Substitutions in a minibinder against a Lacticaseibacillus helix-turn-helix protein

The target is a helix-turn-helix type 11 domain-containing protein from Lacticaseibacillus.

Target sequence: MKRKTIPAGRLTAVLEQIHRGIERPVTVTEISKATGIPRRNIYECINLLIMQYDVPIGGVRSKGRHGIFIATNEAERAAAVTPLANSAREIQRRVNKLQQMEL

Starting binder sequence: MSERAALDRFFVIAYVFKMEVIKEGERQGIDVDDLDWNLEELDRFLDKHPEAMLRVAAKIQRVQADPELAERVLEVVRNPGEDDDVVDQ

Here is the predicted structure of the unmutated complex.
Amino acid sequence: MKRKTIPAGRLTAVLEQIHRGIERPVTVTEISKATGIPRRNIYECINLLIMQYDVPIGGVRSKGRHGIFIATNEAERAAAVTPLANSAREIQRRVNKLQQMEL
Amino acid sequence: MSERAALDRFFVIAYVFKMEVIKEGERQGIDVDDLDWNLEELDRFLDKHPEAMLRVAAKIQRVQADPELAERVLEVVRNPGEDDDVVDQ
Repeated sequence: MKRKTIPAGRLTAVLEQIHRGIERPVTVTEISKATGIPRRNIYECINLLIMQYDVPIGGVRSKGRHGIFIATNEAERAAAVTPLANSAREIQRRVNKLQQMEL
Repeated sequence: MSERAALDRFFVIAYVFKMEVIKEGERQGIDVDDLDWNLEELDRFLDKHPEAMLRVAAKIQRVQADPELAERVLEVVRNPGEDDDVVDQ
């Protein structure tokens, strides 16, 4: 895979599409349509916004609400972090089991 | 576990999954750009490619056994320059 960097304008364009508050989520598909940026690159932007720029982006996936948002209070911050921690834990359990069975 | 440590663990695992999905997509001739690039969807993709999933499992175990490698992964996650897969092998 060839080396690539995220253009600075692309990061700003993605950030501008994400609303504050869990009540107004936006999907990655909607961001992709609005910006013309491929979905994979939008996920790369989201990861960078969280890890380098400390933007508290969370996801919500419930009936009637689906997408990402910027957390505005402690309850929303917890809602953003808890699903990520749970997903990592579930994957960790699977990895551990597979490593025990690889023989 | 602190919120920071939980995020770090998540992003390290997501990195290993992401790099393997890209490699497996290239190997299979599948366009992966349209996947939902969250950890659950990457896991579902690899469920259909069991040899790739075994490589992911081995890489995750290696990263978790080697704090220096884990820190290298986090450095790449925080400062992307599109280096080669740092958990190669």

All structures and binding effects described here come from prediction rather than measurement.

The thing to know about I22E is that it is predicted to strengthen the interaction with the target. In the binder's first helix, I22 packs against target M1, whereas glutamate forms salt bridges with target K4 and R40. A negative charge probably suits these basic neighbors better than a hydrocarbon does. Binder E40 also gains a salt bridge to target R61. This variant becomes the parent, the design on which further substitutions are made.

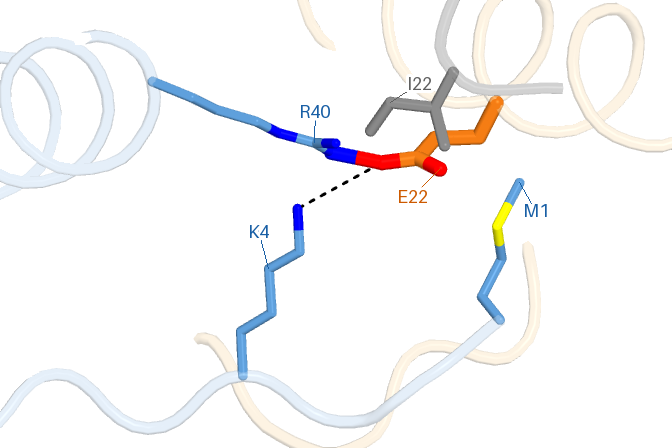
I22E is shown with the old side chain in gray, the new one in orange, and target M1, K4 and R40 in blue. Here and below, any dashes link polar atoms that lie close in one sampled model; some don't hold up in repeat predictions, and the text doesn't count them.

The W37Y+M53W variant is assessed next, and its predicted binding is weaker than the parent's. In the loop after helix 1, tyrosine keeps W37's packing on target R40 and adds a hydrogen bond to it, but loses target Y43. In helix 3, tryptophan touches target I91 and R94 where methionine touched R94 and L98, and nearby binder A57 loses target L98 and Q99. Either substitution could be responsible, and neither is kept.

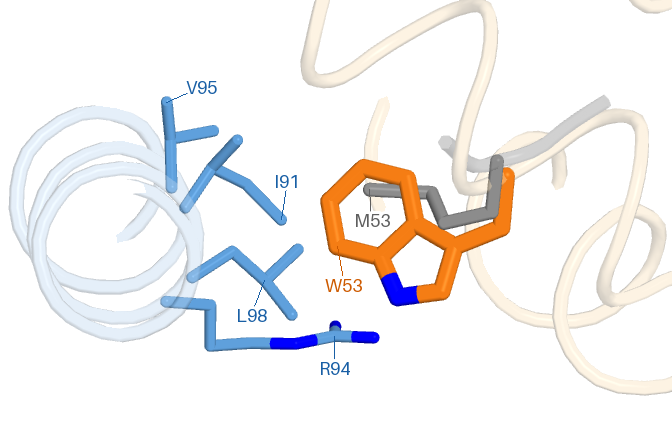
M53W is shown with target I91, R94, V95 and L98.

For R9Q, the predicted result is a loss of binding relative to the parent. R9, in helix 1, lies against target A88 and Q92, while glutamine touches only A88. The shorter side chain may simply cover less of this target helix, and R9 stays.

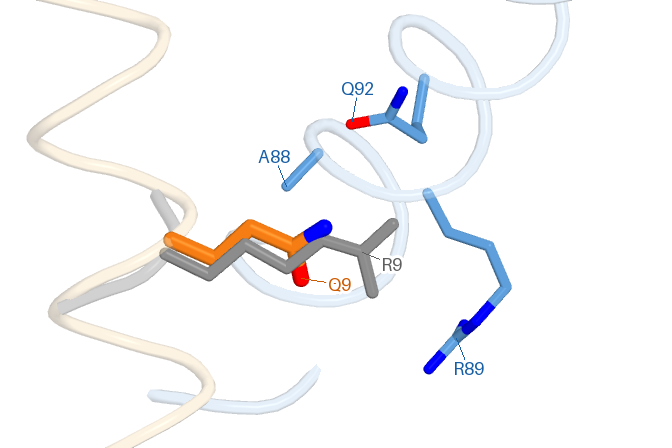
R9Q is shown with target A88, R89 and Q92.

With D33L, the predicted interaction suffers badly. The binder's loop residue D33 forms a salt bridge with target R40, which leucine cannot do. The variant cannot be placed reliably on the target, so its contacts are unknown, but the lost charge pairing is a plausible cause. The parent keeps D33.

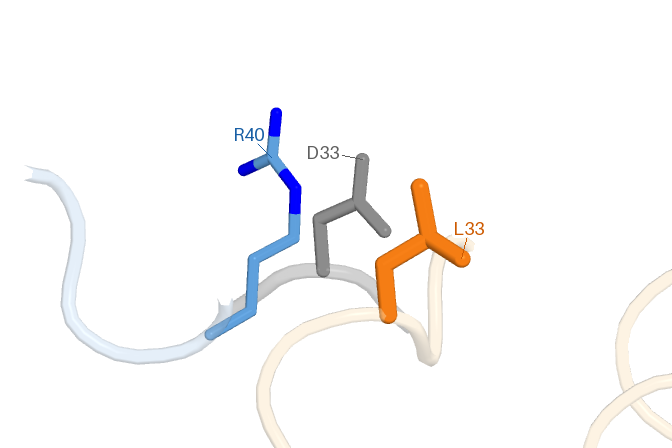
D33L is shown with target R40.

The I13L+L54R variant is classed as reducing predicted affinity. In helix 1, leucine packs on target A88 and I91 just as isoleucine does. In helix 3, L54 rests on target L98, but arginine finds no lasting partner. Binder E40, A57 and Q61 also lose contacts with target R61, V95 and Q99, respectively, although binder D43 gains packing on target R94. The losses may explain the result, and the pair is set aside.

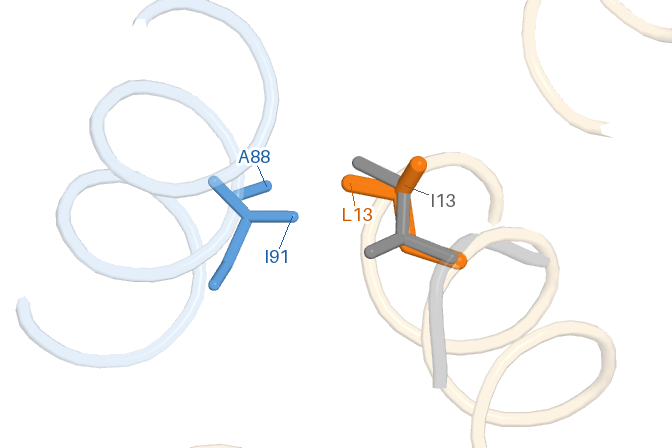
I13L is shown with target A88 and I91.

Applied to the parent, F10Y strongly favors binding in the prediction. This helix 1 ring keeps its packing on target L84 and now also reaches target S87. Tyrosine may fit because it preserves the aromatic surface while bringing a polar tip near a serine, though no hydrogen bond is seen. The gain comes despite the loss of the salt bridge from binder E40 to target R61. The new parent carries I22E+F10Y.

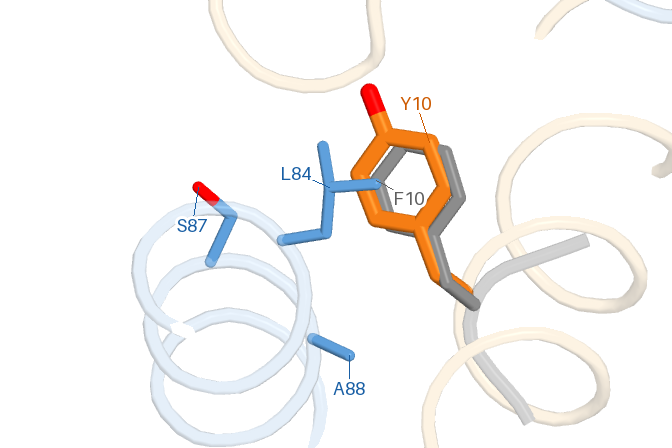
F10Y is shown with target L84, S87 and A88.

Q64N is predicted to leave the interaction essentially alone. Both amides hydrogen-bond from helix 3 to target Q92, so the site appears to tolerate a shorter reach. The parent retains Q64.

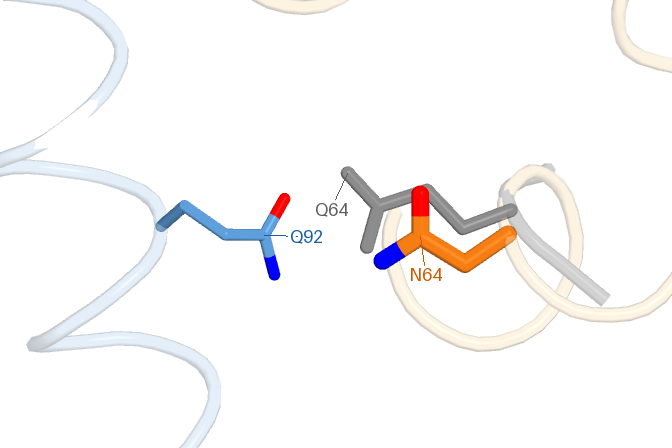
Q64N is shown with target Q92.

In the case of L7P+I60M, modelled binding is far weaker than the parent's. L7 packs on target I50, whereas proline touches V81 instead; in helix 3, methionine keeps I60's contact with target V95. Some contacts appear elsewhere, but binder E3 and R4 lose salt bridges to target R77 and D54. Proline lacks the backbone NH that a helix needs and may distort helix 1, although its effect is not isolated from that of I60M. Both are discarded.

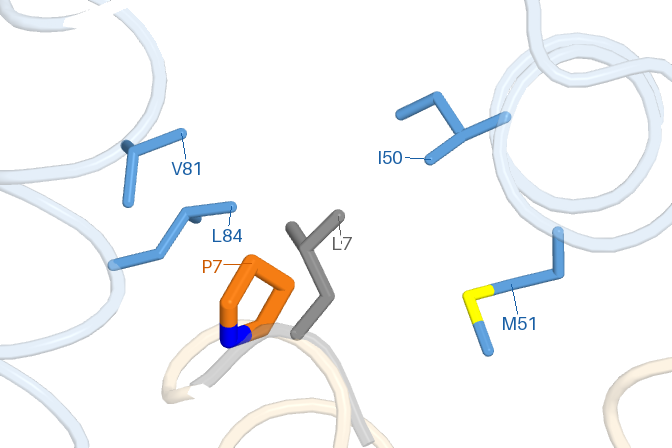
L7P is shown with target I50, M51, V81 and L84.

For N38Y, predicted binding comes out level with the parent. The loop asparagine has no consistent contact, while tyrosine packs on target R61 and hydrogen-bonds to it. Meanwhile binder D36 loses its packing on target Y43, which may offset the new contact. N38 stays.

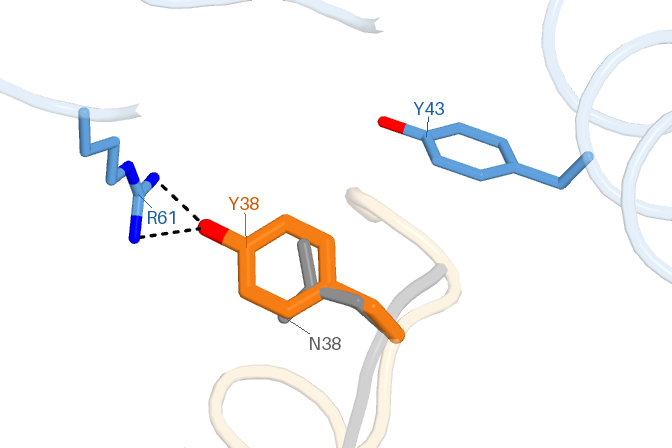
N38Y is shown with target Y43 and R61.

When I13L+L54R is tried again, now on the parent containing Y10, the predicted interaction benefits. L13 touches target A88 but no longer I91, and R54 again gives up target L98 without settling on another partner. Binder R9 and M53 also lose target Q92 and R94, respectively, so the contacts do not explain the gain. Position 10 lies about a helical turn from 13, and tyrosine there may change how leucine fits. The pair is carried forward, making the parent I22E+F10Y+I13L+L54R.

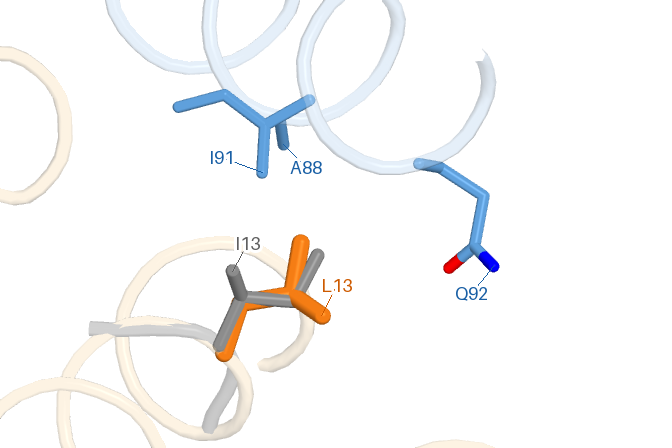
I13L is shown with target A88, I91 and Q92.

D8N ranks as neutral for predicted affinity. Aspartate and asparagine alike only graze target M51 from helix 1, so the charge here probably matters little. The parent is unchanged.

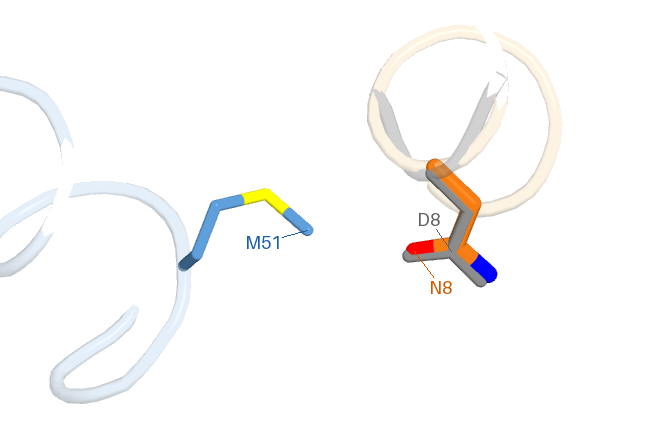
D8N is shown with target M51.

Introducing W37G heavily disfavors binding in the model. The tryptophan packs against target R40 and Y43, and glycine has no side chain to replace it. Binder D34 also loses a backbone hydrogen bond with target R39, suggesting that the loop shifts or loosens. Since the earlier tyrosine variant also lost Y43, the large ring may be needed to span this site. W37 is retained.

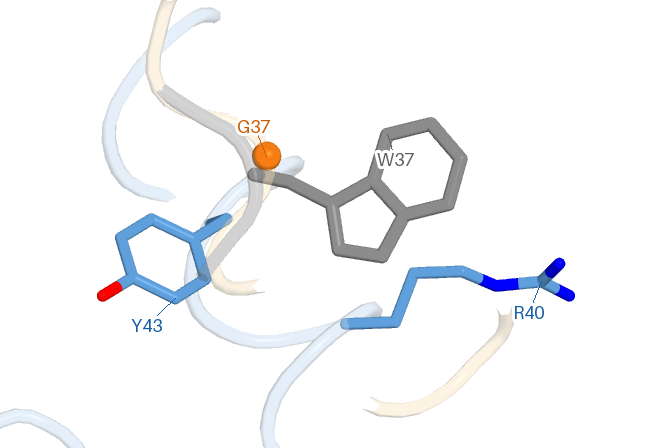
W37G is shown with target R40 and Y43.

D36N is expected to make little difference to the interaction. The loop aspartate's salt bridge to target R39 becomes a hydrogen bond, while packing and hydrogen bonding with target Y43 persist. A polar group of the same shape seems sufficient, even without the charge. The parent keeps D36.

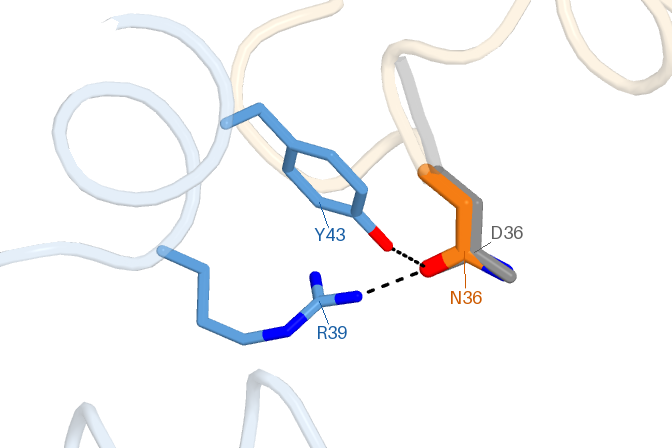
D36N is shown with target R39 and Y43.

Turning to E22R+R54E, computed binding is much weaker than the parent's. Arginine at binder position 22 replaces the salt bridge to target R40 with a close approach of like charges. Glutamate at 54 merely brushes target Q99, and binder R78 loses target M51. Repulsion at 22 is the likelier cause and agrees with the I22E result, but R54E may contribute. Neither is adopted.

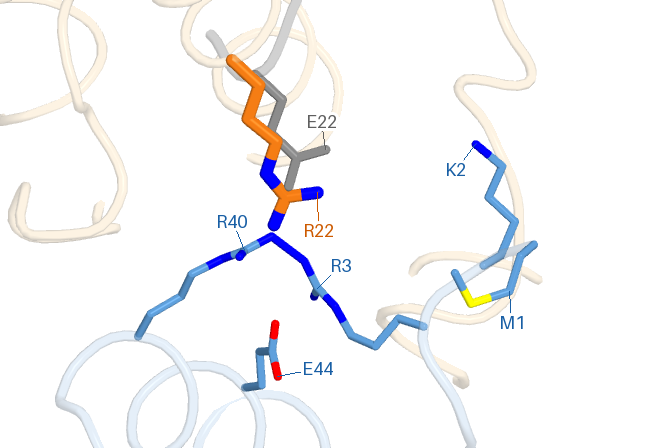
E22R is shown with target M1, K2, R3, R40 and E44.

G81E yields predicted binding on a par with the parent. In the binder's C-terminal loop, glycine hardly meets target R3, whereas glutamate packs on target M1 and R3 without forming a salt bridge. Binder N79 and P80 also gain contacts with the target's N-terminal tail. That tail may be too flexible for these additions to pay, and G81 remains.

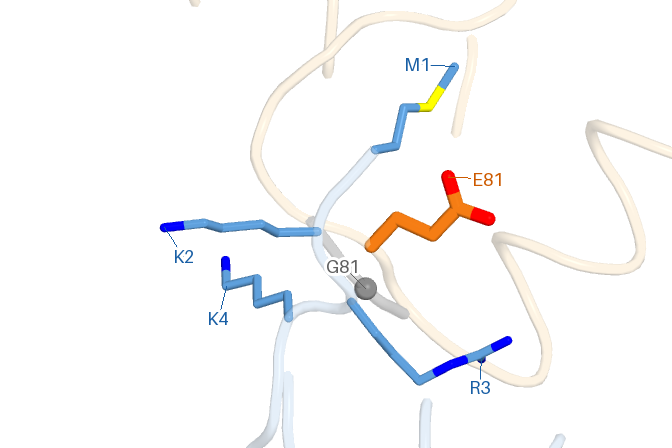
G81E is shown with target M1, K2, R3 and K4.

With F11T+D36E, the modelled interaction deteriorates sharply. F11 in helix 1 covers target N47, I50 and M51, but the small threonine reaches only M51, and binder L7 loses I50 as well. Glutamate at 36 keeps the salt bridge to target R39 and the packing on Y43, but not the hydrogen bond to Y43. Lost hydrophobic burial probably matters most, though the substitutions are not tested separately. The pair is dropped.

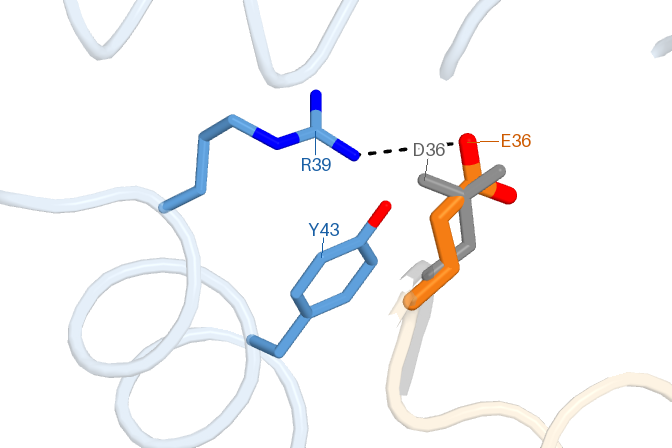
D36E is shown with target R39 and Y43.

L35K falls in the class of large predicted losses in affinity. The loop leucine only skims target R39 and Y43, and lysine makes no stable contact, so direct contacts explain little. Leucine may support the loop's shape, or a positive charge may be unwelcome near target R39 and R40. L35 stays.

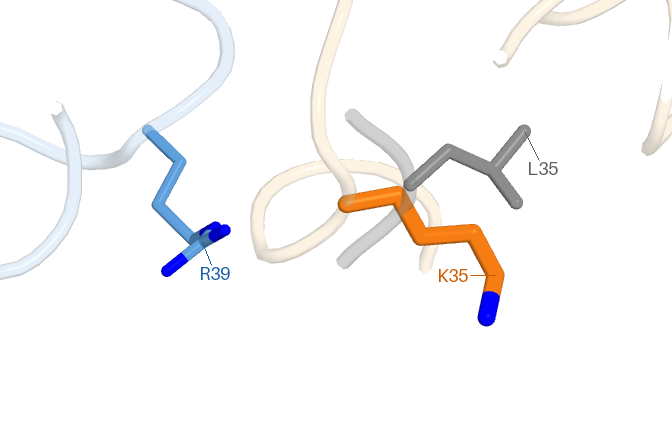
L35K is shown with target R39.

The best design overall carries I22E+F10Y+I13L+L54R. It is predicted to bind far better than the starting design, and its interface is modelled with confidence.

Final binder sequence: MSERAALDRYFVLAYVFKMEVEKEGERQGIDVDDLDWNLEELDRFLDKHPEAMRRVAAKIQRVQADPELAERVLEVVRNPGEDDDVVDQ

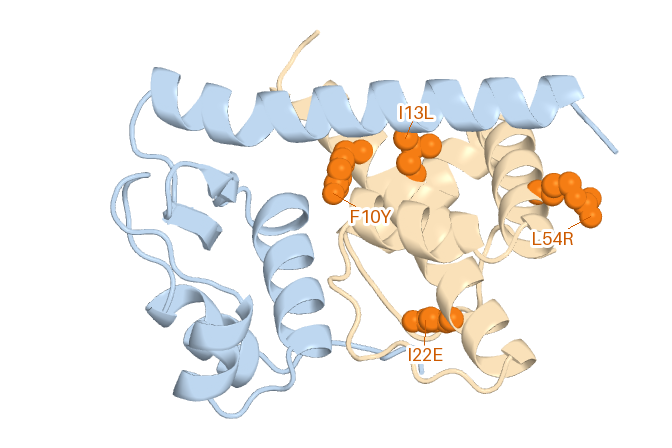
The whole final complex is shown with the target in pale blue, the binder in pale orange, and side chains that differ from the start as orange spheres.

For this target, the predictions favor acidic residues at binder positions 22 and 33 facing target R40, tryptophan at 37 against target R40 and Y43, and aspartate or asparagine at 36 beside target R39. Along binder helix 1, they favor tyrosine at 10 against target L84 and S87, and arginine over glutamine at 9 near target A88. They also support keeping L7 and F11 on the target patch around I50 and M51, though that evidence comes from paired substitutions. L13 and R54 are favored together only in the parent containing Y10.

The predictions argue against positive charge at binder position 22 or 35, removing the acid at 33, shrinking the rings at 11 or 37, and placing proline in helix 1. The changes tried at 8, 38, 64 and 81 bring no clear predicted benefit, even where they add contacts.